The starting design was a 63-residue minibinder that laid a four-stranded sheet against its target, a ThuA domain-containing protein from a Dehalococcoidia bacterium.

Target: MTNSDIKTAVVTGNHEYDVLNFQRLFRELPGIDGYVQSLEDFATDPLGGWKRYDAVVFFNYHQDTPGTVGGELDDAVSVSLSELAASETGVVLLHHAILCYPQWDVWEDLSGIPTRGAAGSAADQTLRIDPTNTDHPITSGLASWDMIDEYYAGVEVDDNNNVLLTTDHPESMKIIGWTRDRPGGRTFCFQSGHDDQTWTNPTFRTVLERGVKWVAGQL

Starting binder: MKYDTYDDIEELIDNGDYLFKPIENGYIVMWVWDDDGYLVNVVIDADTKTIELAELLKNRFER

This is the structural model for those sequences.
Amino acid sequence: MTNSDIKTAVVTGNHEYDVLNFQRLFRELPGIDGYVQSLEDFATDPLGGWKRYDAVVFFNYHQDTPGTVGGELDDAVSVSLSELAASETGVVLLHHAILCYPQWDVWEDLSGIPTRGAAGSAADQTLRIDPTNTDHPITSGLASWDMIDEYYAGVEVDDNNNVLLTTDHPESMKIIGWTRDRPGGRTFCFQSGHDDQTWTNPTFRTVLERGVKWVAGQL
Amino acid sequence: MKYDTYDDIEELIDNGDYLFKPIENGYIVMWVWDDDGYLVNVVIDADTKTIELAELLKNRFER
Repeated sequence: MTNSDIKTAVVTGNHEYDVLNFQRLFRELPGIDGYVQSLEDFATDPLGGWKRYDAVVFFNYHQDTPGTVGGELDDAVSVSLSELAASETGVVLLHHAILCYPQWDVWEDLSGIPTRGAAGSAADQTLRIDPTNTDHPITSGLASWDMIDEYYAGVEVDDNNNVLLTTDHPESMKIIGWTRDRPGGRTFCFQSGHDDQTWTNPTFRTVLERGVKWVAGQL
Repeated sequence: MKYDTYDDIEELIDNGDYLFKPIENGYIVMWVWDDDGYLVNVVIDADTKTIELAELLKNRFER
């Protein structure tokens, strides 16, 4: 075997998105082999589920606490996500995934967001993104940049996060990119990534690529 | 590309030669095993059954 690309699950669900351009985004990230799949497929994968991946990117928006809905699928989701969160496998929470499962402490611990609900949002906004730590591998050497994206208002990230990216947009949450060290593994949270206007931005792509590599232990 | 139409894919589905087949926003997003054992990502318009994307991922993911 000579494939050195990072095997990456990209988990979707409960939110509409531009399927073709999202697939292309992950196909074009160097060194990353992204497998876009639904949460249902991720949780029920007969070939090992989350264990077969080096990293997992969440781009879903599921709200009901796993294990409280009922049924075999709900149980599988609860087990898979709890085991993943306790593991050494790297996790990226992309865009709306930071707001998943607002009543679930597993996701509070992953995201660093105690109250997961936005007071408002707006798409098609120009945001200036400012790196606050350019010594970190994810943001090394980056300058501030502008991109078109959707902001969330009123979302607070707790004090136990390593802040990498912020914005000064007056309506947006301040912290845009941050990392968390779990007891088992690494988490990178990146609020950006609403649609293809964001996904085609070269600095966005660099941050996402580095984020996946970093949580996978390659940076 | 070997997978030009949905009919080309249907035999693989019937034989269980796929990893995932979710429906996302009006698309069928499939990961199918080809005859050589490689994984192919196929994205199909669910209404028209038109293949919009097909990519071979040789040596990237083992069966």

The binder's first strand ran past the target's Tyr17, Asp41 and Leu47. Its other strands covered the target's Val19, Leu20, Gln23 and Arg27, and its tail lay against Tyr35. Nothing here was made or tested, so every structure and outcome is a prediction.

## Candidate 1: positions 31, 43 and 60

Tyrosine went in place of Trp31, asparagine in place of Val43 and isoleucine in place of Arg60. Trp31 had met the target's Tyr35 and Val36, Val43 had rested on Leu20 and Gln23, and Arg60 had grazed Lys7. Relative to the start, these mutations lowered predicted affinity. No reliable pose emerged, so the cause was unclear.

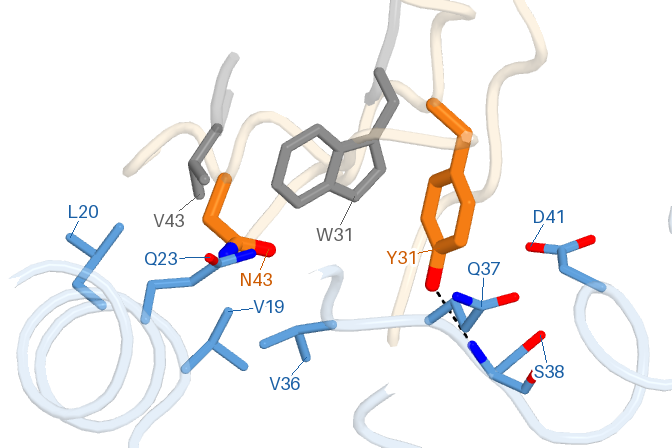
Tyr31 and Asn43 near the target's Leu20, Gln23 and Val36, with old side chains gray, new ones orange and target residues blue. In every panel, a dashed line is a polar contact in that particular model; some don't hold up in repeat predictions, and the text doesn't count them.

## Candidate 2: position 25

Serine went in place of Asn25, which touched the target's Glu16 and Val19 and hydrogen-bonded to the Tyr17 backbone. This left the modelled interaction about as strong as before. Serine kept only the hydrogen bond, suggesting the packing was dispensable. The starting design stayed.

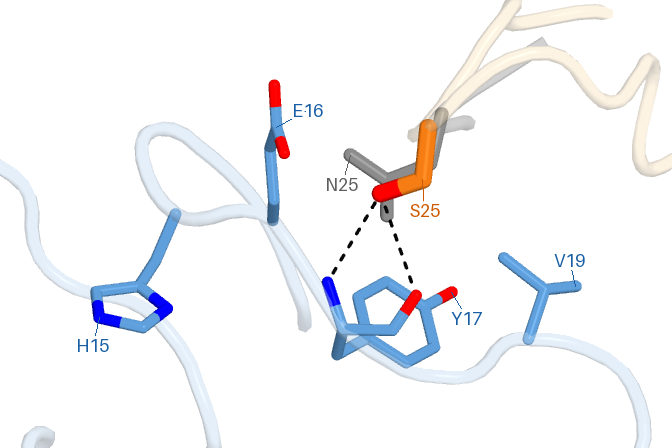
Serine in place of Asn25, beside the target's Glu16, Tyr17 and Val19.

## Candidate 3: positions 29, 39 and 55

This candidate had isoleucine in place of Val29, lysine in place of Leu39 and glycine in place of Glu55. Val29 had brushed the target's Val19, Gln23 and Val36, Leu39 had leaned on Tyr35, and Glu55 had formed a salt bridge with Arg27. The model suggested lower affinity. Its placement was uncertain, though glycine cannot form that bridge and often destabilizes strands.

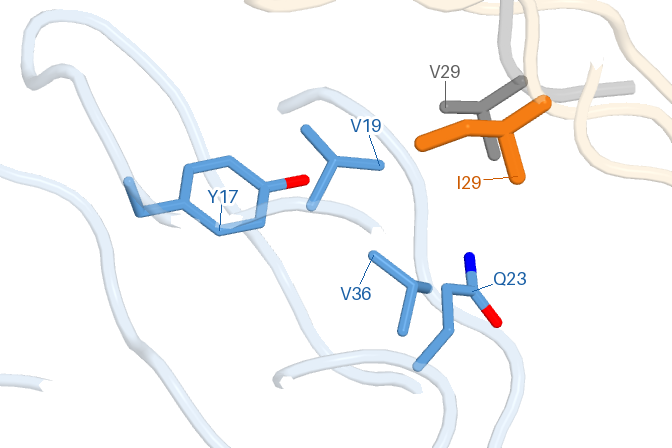
Isoleucine in place of Val29, near the target's Val19, Gln23 and Val36.

## Candidate 4: positions 19, 39 and 41

Glycine went in place of Leu19, asparagine in place of Leu39 and tyrosine in place of Asn41. The old residues had touched the target's Leu47, Tyr35 and, faintly, Gln23, respectively. Weaker binding was expected, and the pose was unresolved. Losing the leucines' greasy surface may have contributed.

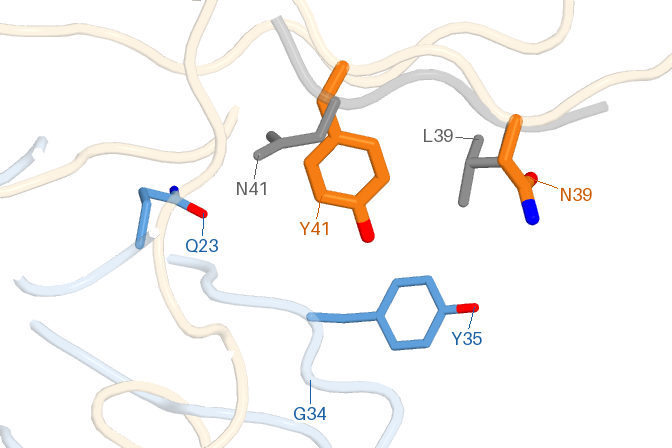
Tyr41 and Asn39 laid onto the earlier pose, near the target's Gln23 and Tyr35.

## Candidate 5: positions 20, 24 and 27

Next came arginine in place of Phe20, histidine in place of Glu24 and aspartate in place of Tyr27. Phe20 had covered the target's Gln37, Asp41 and Asp45, Glu24 had hydrogen-bonded to Thr12 and Tyr17, and Tyr27 had lain on Val19 and Leu20. Against the starting design, predicted affinity fell. Without a trustworthy pose, no single mutation could be blamed.

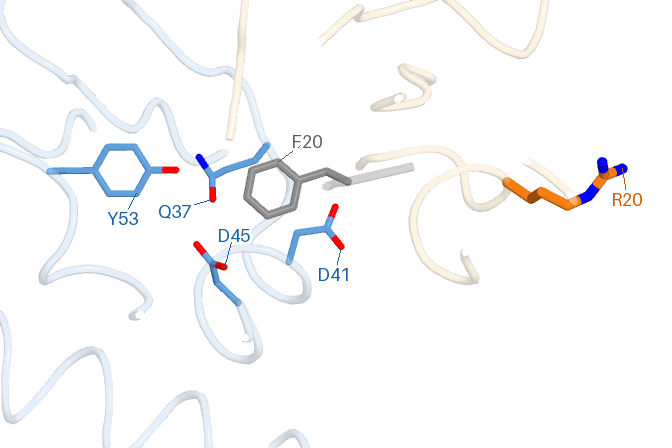
Arginine in place of Phe20, laid onto the earlier pose near the target's Gln37, Asp41 and Asp45.

## Candidate 6: position 22

Lysine went in place of Pro22, which sat against the target's Asp41. The thing to know is that it greatly strengthened the predicted interaction, making this the best design so far.

Lys22 formed a salt bridge with Asp41 and touched Ser38, while the binder's Lys58 gained contacts with the target's Asn3 and Asp33. Charge pairing probably helped. So might removing proline, which lacks the backbone NH that strands use to pair.

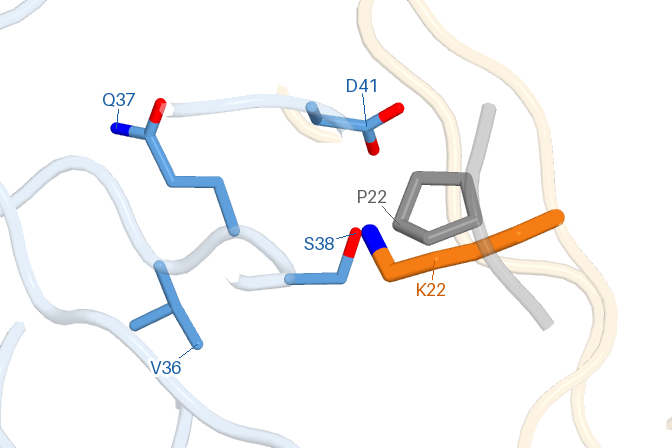
Lysine in place of Pro22, by the target's Ser38 and Asp41.

## Candidate 7: position 58

Methionine went in place of Lys58, which formed a salt bridge with the target's Asp5 and backbone hydrogen bonds with Asn3 and Asp33. The model put affinity far lower than before. Methionine, similarly long but uncharged, held no lasting contact, and the binder's neighboring Asn59 lost its backbone bond to the target's Tyr35. The positive charge probably anchored the tail on this acidic patch.

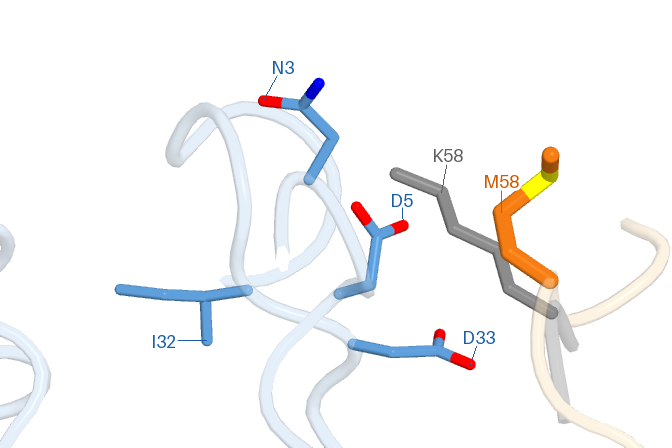
Methionine in place of Lys58, near the target's Asn3, Asp5 and Asp33.

## Candidate 8: positions 25, 47 and 60

Serine in place of Asn25 returned, with lysine in place of Asp47 and glutamate in place of Arg60. Of the old residues, only Asn25 steadily touched the target, at Tyr17 and Val19. This variant was expected to bind more strongly than the best design so far, and all three mutations were carried forward.

Ser25 kept the bond to Tyr17, Lys47 made no steady contact, and Glu60 skimmed the target's Arg52. Removing a positive charge near that arginine may have helped, but the credit could not be divided.

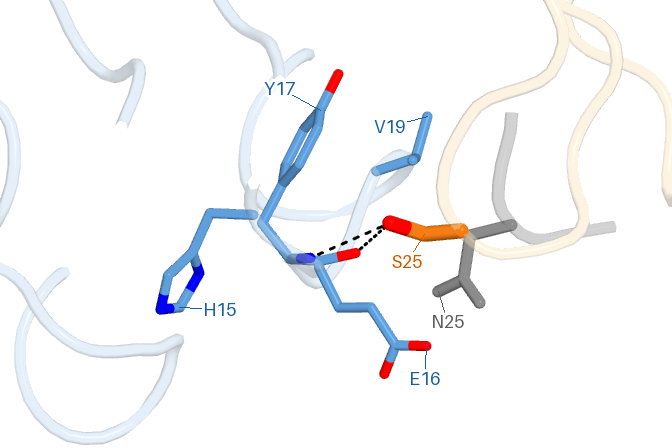
Serine in place of Asn25, with the target's His15, Glu16, Tyr17 and Val19.

## Candidate 9: position 25

Leucine went in place of Ser25, the hydrogen-bond partner of the target's Tyr17 backbone. Compared with the best design so far, it sharply lowered predicted affinity. Leucine pressed against Glu16, Tyr17 and Val19 but could not make the bond, and the extra packing apparently did not compensate.

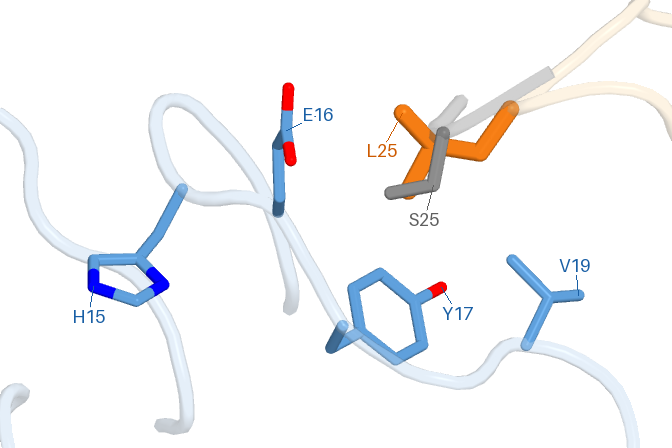
Leucine in place of Ser25, beside the target's Glu16, Tyr17 and Val19.

## Candidate 10: positions 55, 56 and 61

Lysine went in place of Glu55, valine in place of Leu56 and aspartate in place of Phe61. Glu55 had paired with the target's Arg27, Leu56 had no regular partner, and Phe61 had nestled against Tyr35, Leu47 and Arg52. Together they greatly weakened the modelled interaction.

None of the new residues held onto the target. Likely causes were a positive charge facing Arg27 and a carboxylate where an aromatic ring had packed.

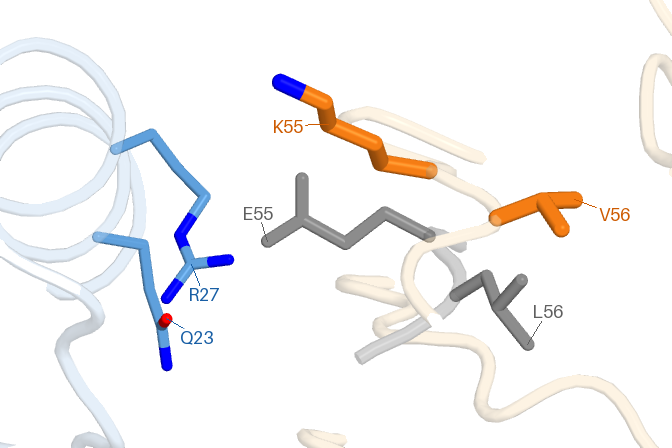
Lys55 and Val56, with the target's Gln23 and Arg27.

## Candidate 11: positions 20, 53 and 55

This candidate had asparagine in place of Phe20, glutamine in place of Leu53 and asparagine in place of Glu55. Phe20 had spanned the target's Gln37, Asp41 and Asp45, Leu53 had grazed Leu20 and Gln23, and Glu55 had paired with Arg27. The model suggested lower affinity.

Asn20 reached only Asp41, Gln53 bonded to the Leu20 backbone, and Asn55 hydrogen-bonded to Arg27. The new bonds seemingly could not repay the lost ring and salt bridge.

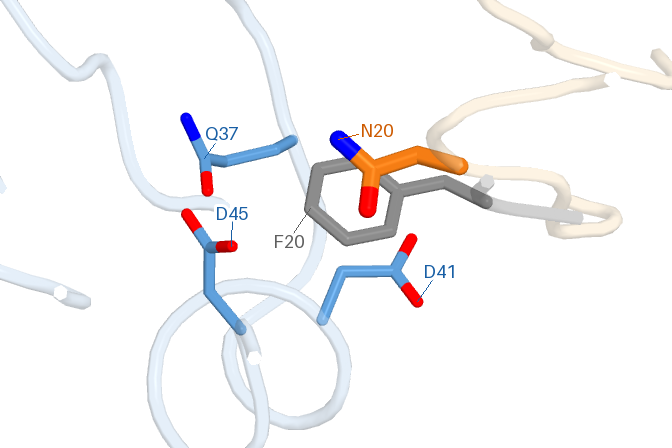
Asparagine in place of Phe20, near the target's Gln37, Asp41 and Asp45.

## Candidate 12: position 25

Glycine went in place of Ser25, which bonded to the target's Tyr17 backbone. This variant was expected to bind more weakly than the best design so far. Glycine only brushed Val19, and the binder's Glu24 lost its bond to the target's Thr12. Since asparagine and serine bonded to Tyr17 while leucine and glycine did not, that bond probably mattered more than size.

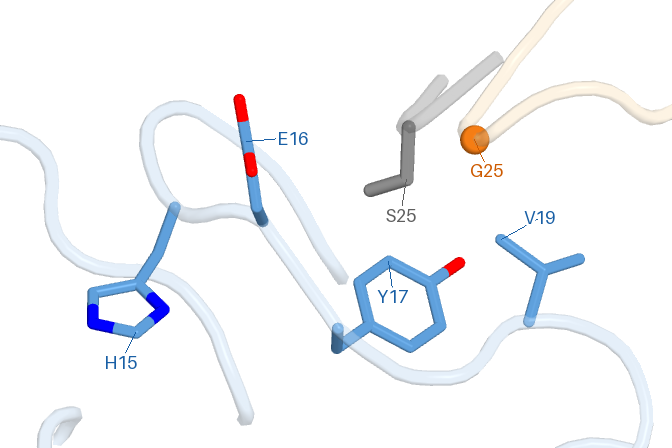
Glycine in place of Ser25, near the target's Tyr17 and Val19.

## Candidate 13: position 24

Histidine went in place of Glu24, this time alone. The glutamate had hydrogen-bonded to the target's Thr12 and Tyr17. Against the best design so far, predicted affinity dropped. Histidine still touched Tyr17 but made neither bond, perhaps because its rigid ring could not mimic the carboxylate.

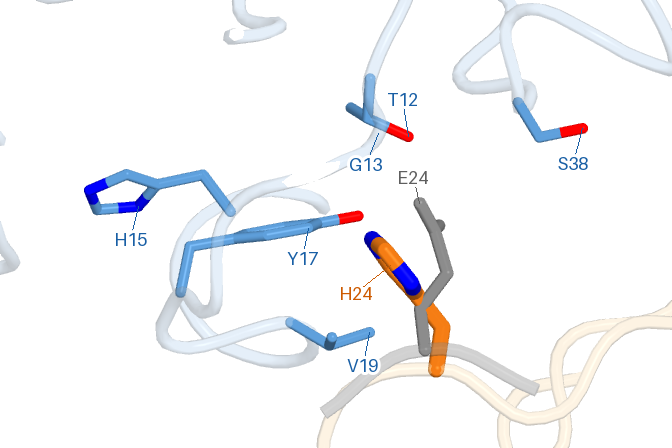
Histidine in place of Glu24, by the target's Thr12 and Tyr17.

## Candidate 14: position 12

Alanine went in place of Leu12, a residue in the binder's helix with no steady target contact. It strengthened the predicted interaction and was kept. Alanine did not engage the target either, so the contacts left the gain unexplained.

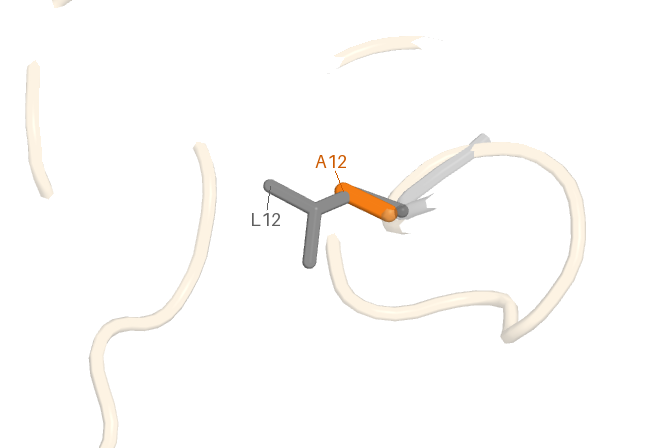
Alanine in place of Leu12, with no target residue close enough to draw.

## Candidate 15: position 24

Asparagine went in place of Glu24, the partner of the target's Thr12 and Tyr17. The model left affinity far lower than before. Asparagine rested on Tyr17 and Val19 but, like histidine, made neither hydrogen bond. The site seemed to need glutamate's reach, its charge or both.

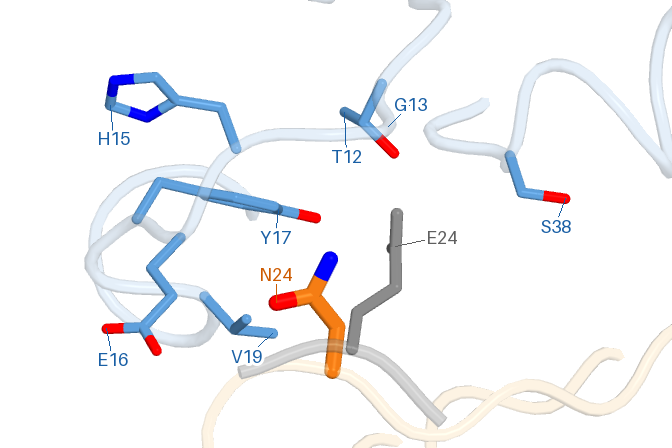
Asparagine in place of Glu24, near the target's Thr12, Tyr17 and Val19.

## The resulting design

Candidate 14 was the overall best, predicted to bind far more strongly than the start, with a confidently modelled interface. It carried Ala12, Lys22, Ser25, Lys47 and Glu60.

Final binder: MKYDTYDDIEEAIDNGDYLFKKIESGYIVMWVWDDDGYLVNVVIDAKTKTIELAELLKNEFER

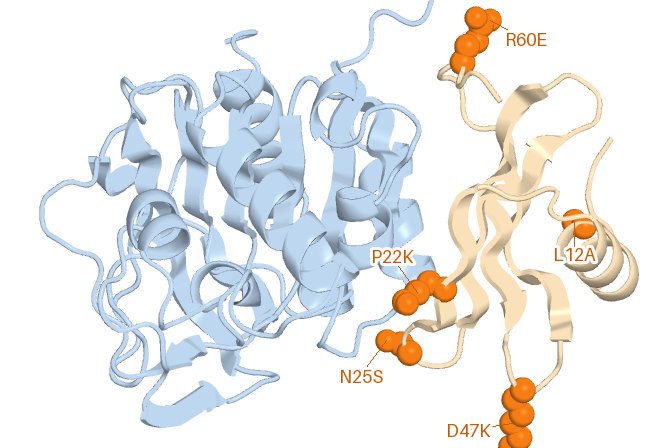
The final complex, with the target pale blue, the binder pale orange and the mutated side chains as orange spheres.

## What this target wants

The predictions favored specific polar partners on the binder: glutamate at 24 for the target's Thr12 and Tyr17, serine or asparagine at 25 for the Tyr17 backbone, and lysine at 58 for Asp5. They also favored lysine over proline at 22, although its salt bridge to the target's Asp41 was not among the final contacts.

The binder's Glu55 paired with the target's Arg27, while its Leu19, Phe20, Tyr27, Trp31, Val43 and Phe61 supplied packing, largely on the target's Leu20, Tyr35, Gln37 and Leu47. These positions were changed only in groups, so the case for keeping that acid and those aromatic or greasy side chains was less direct.

The predictions argued against neutralizing position 58, trading hydrogen bonds at 24 or 25 for mere contact, and making several interface residues smaller or more polar at once.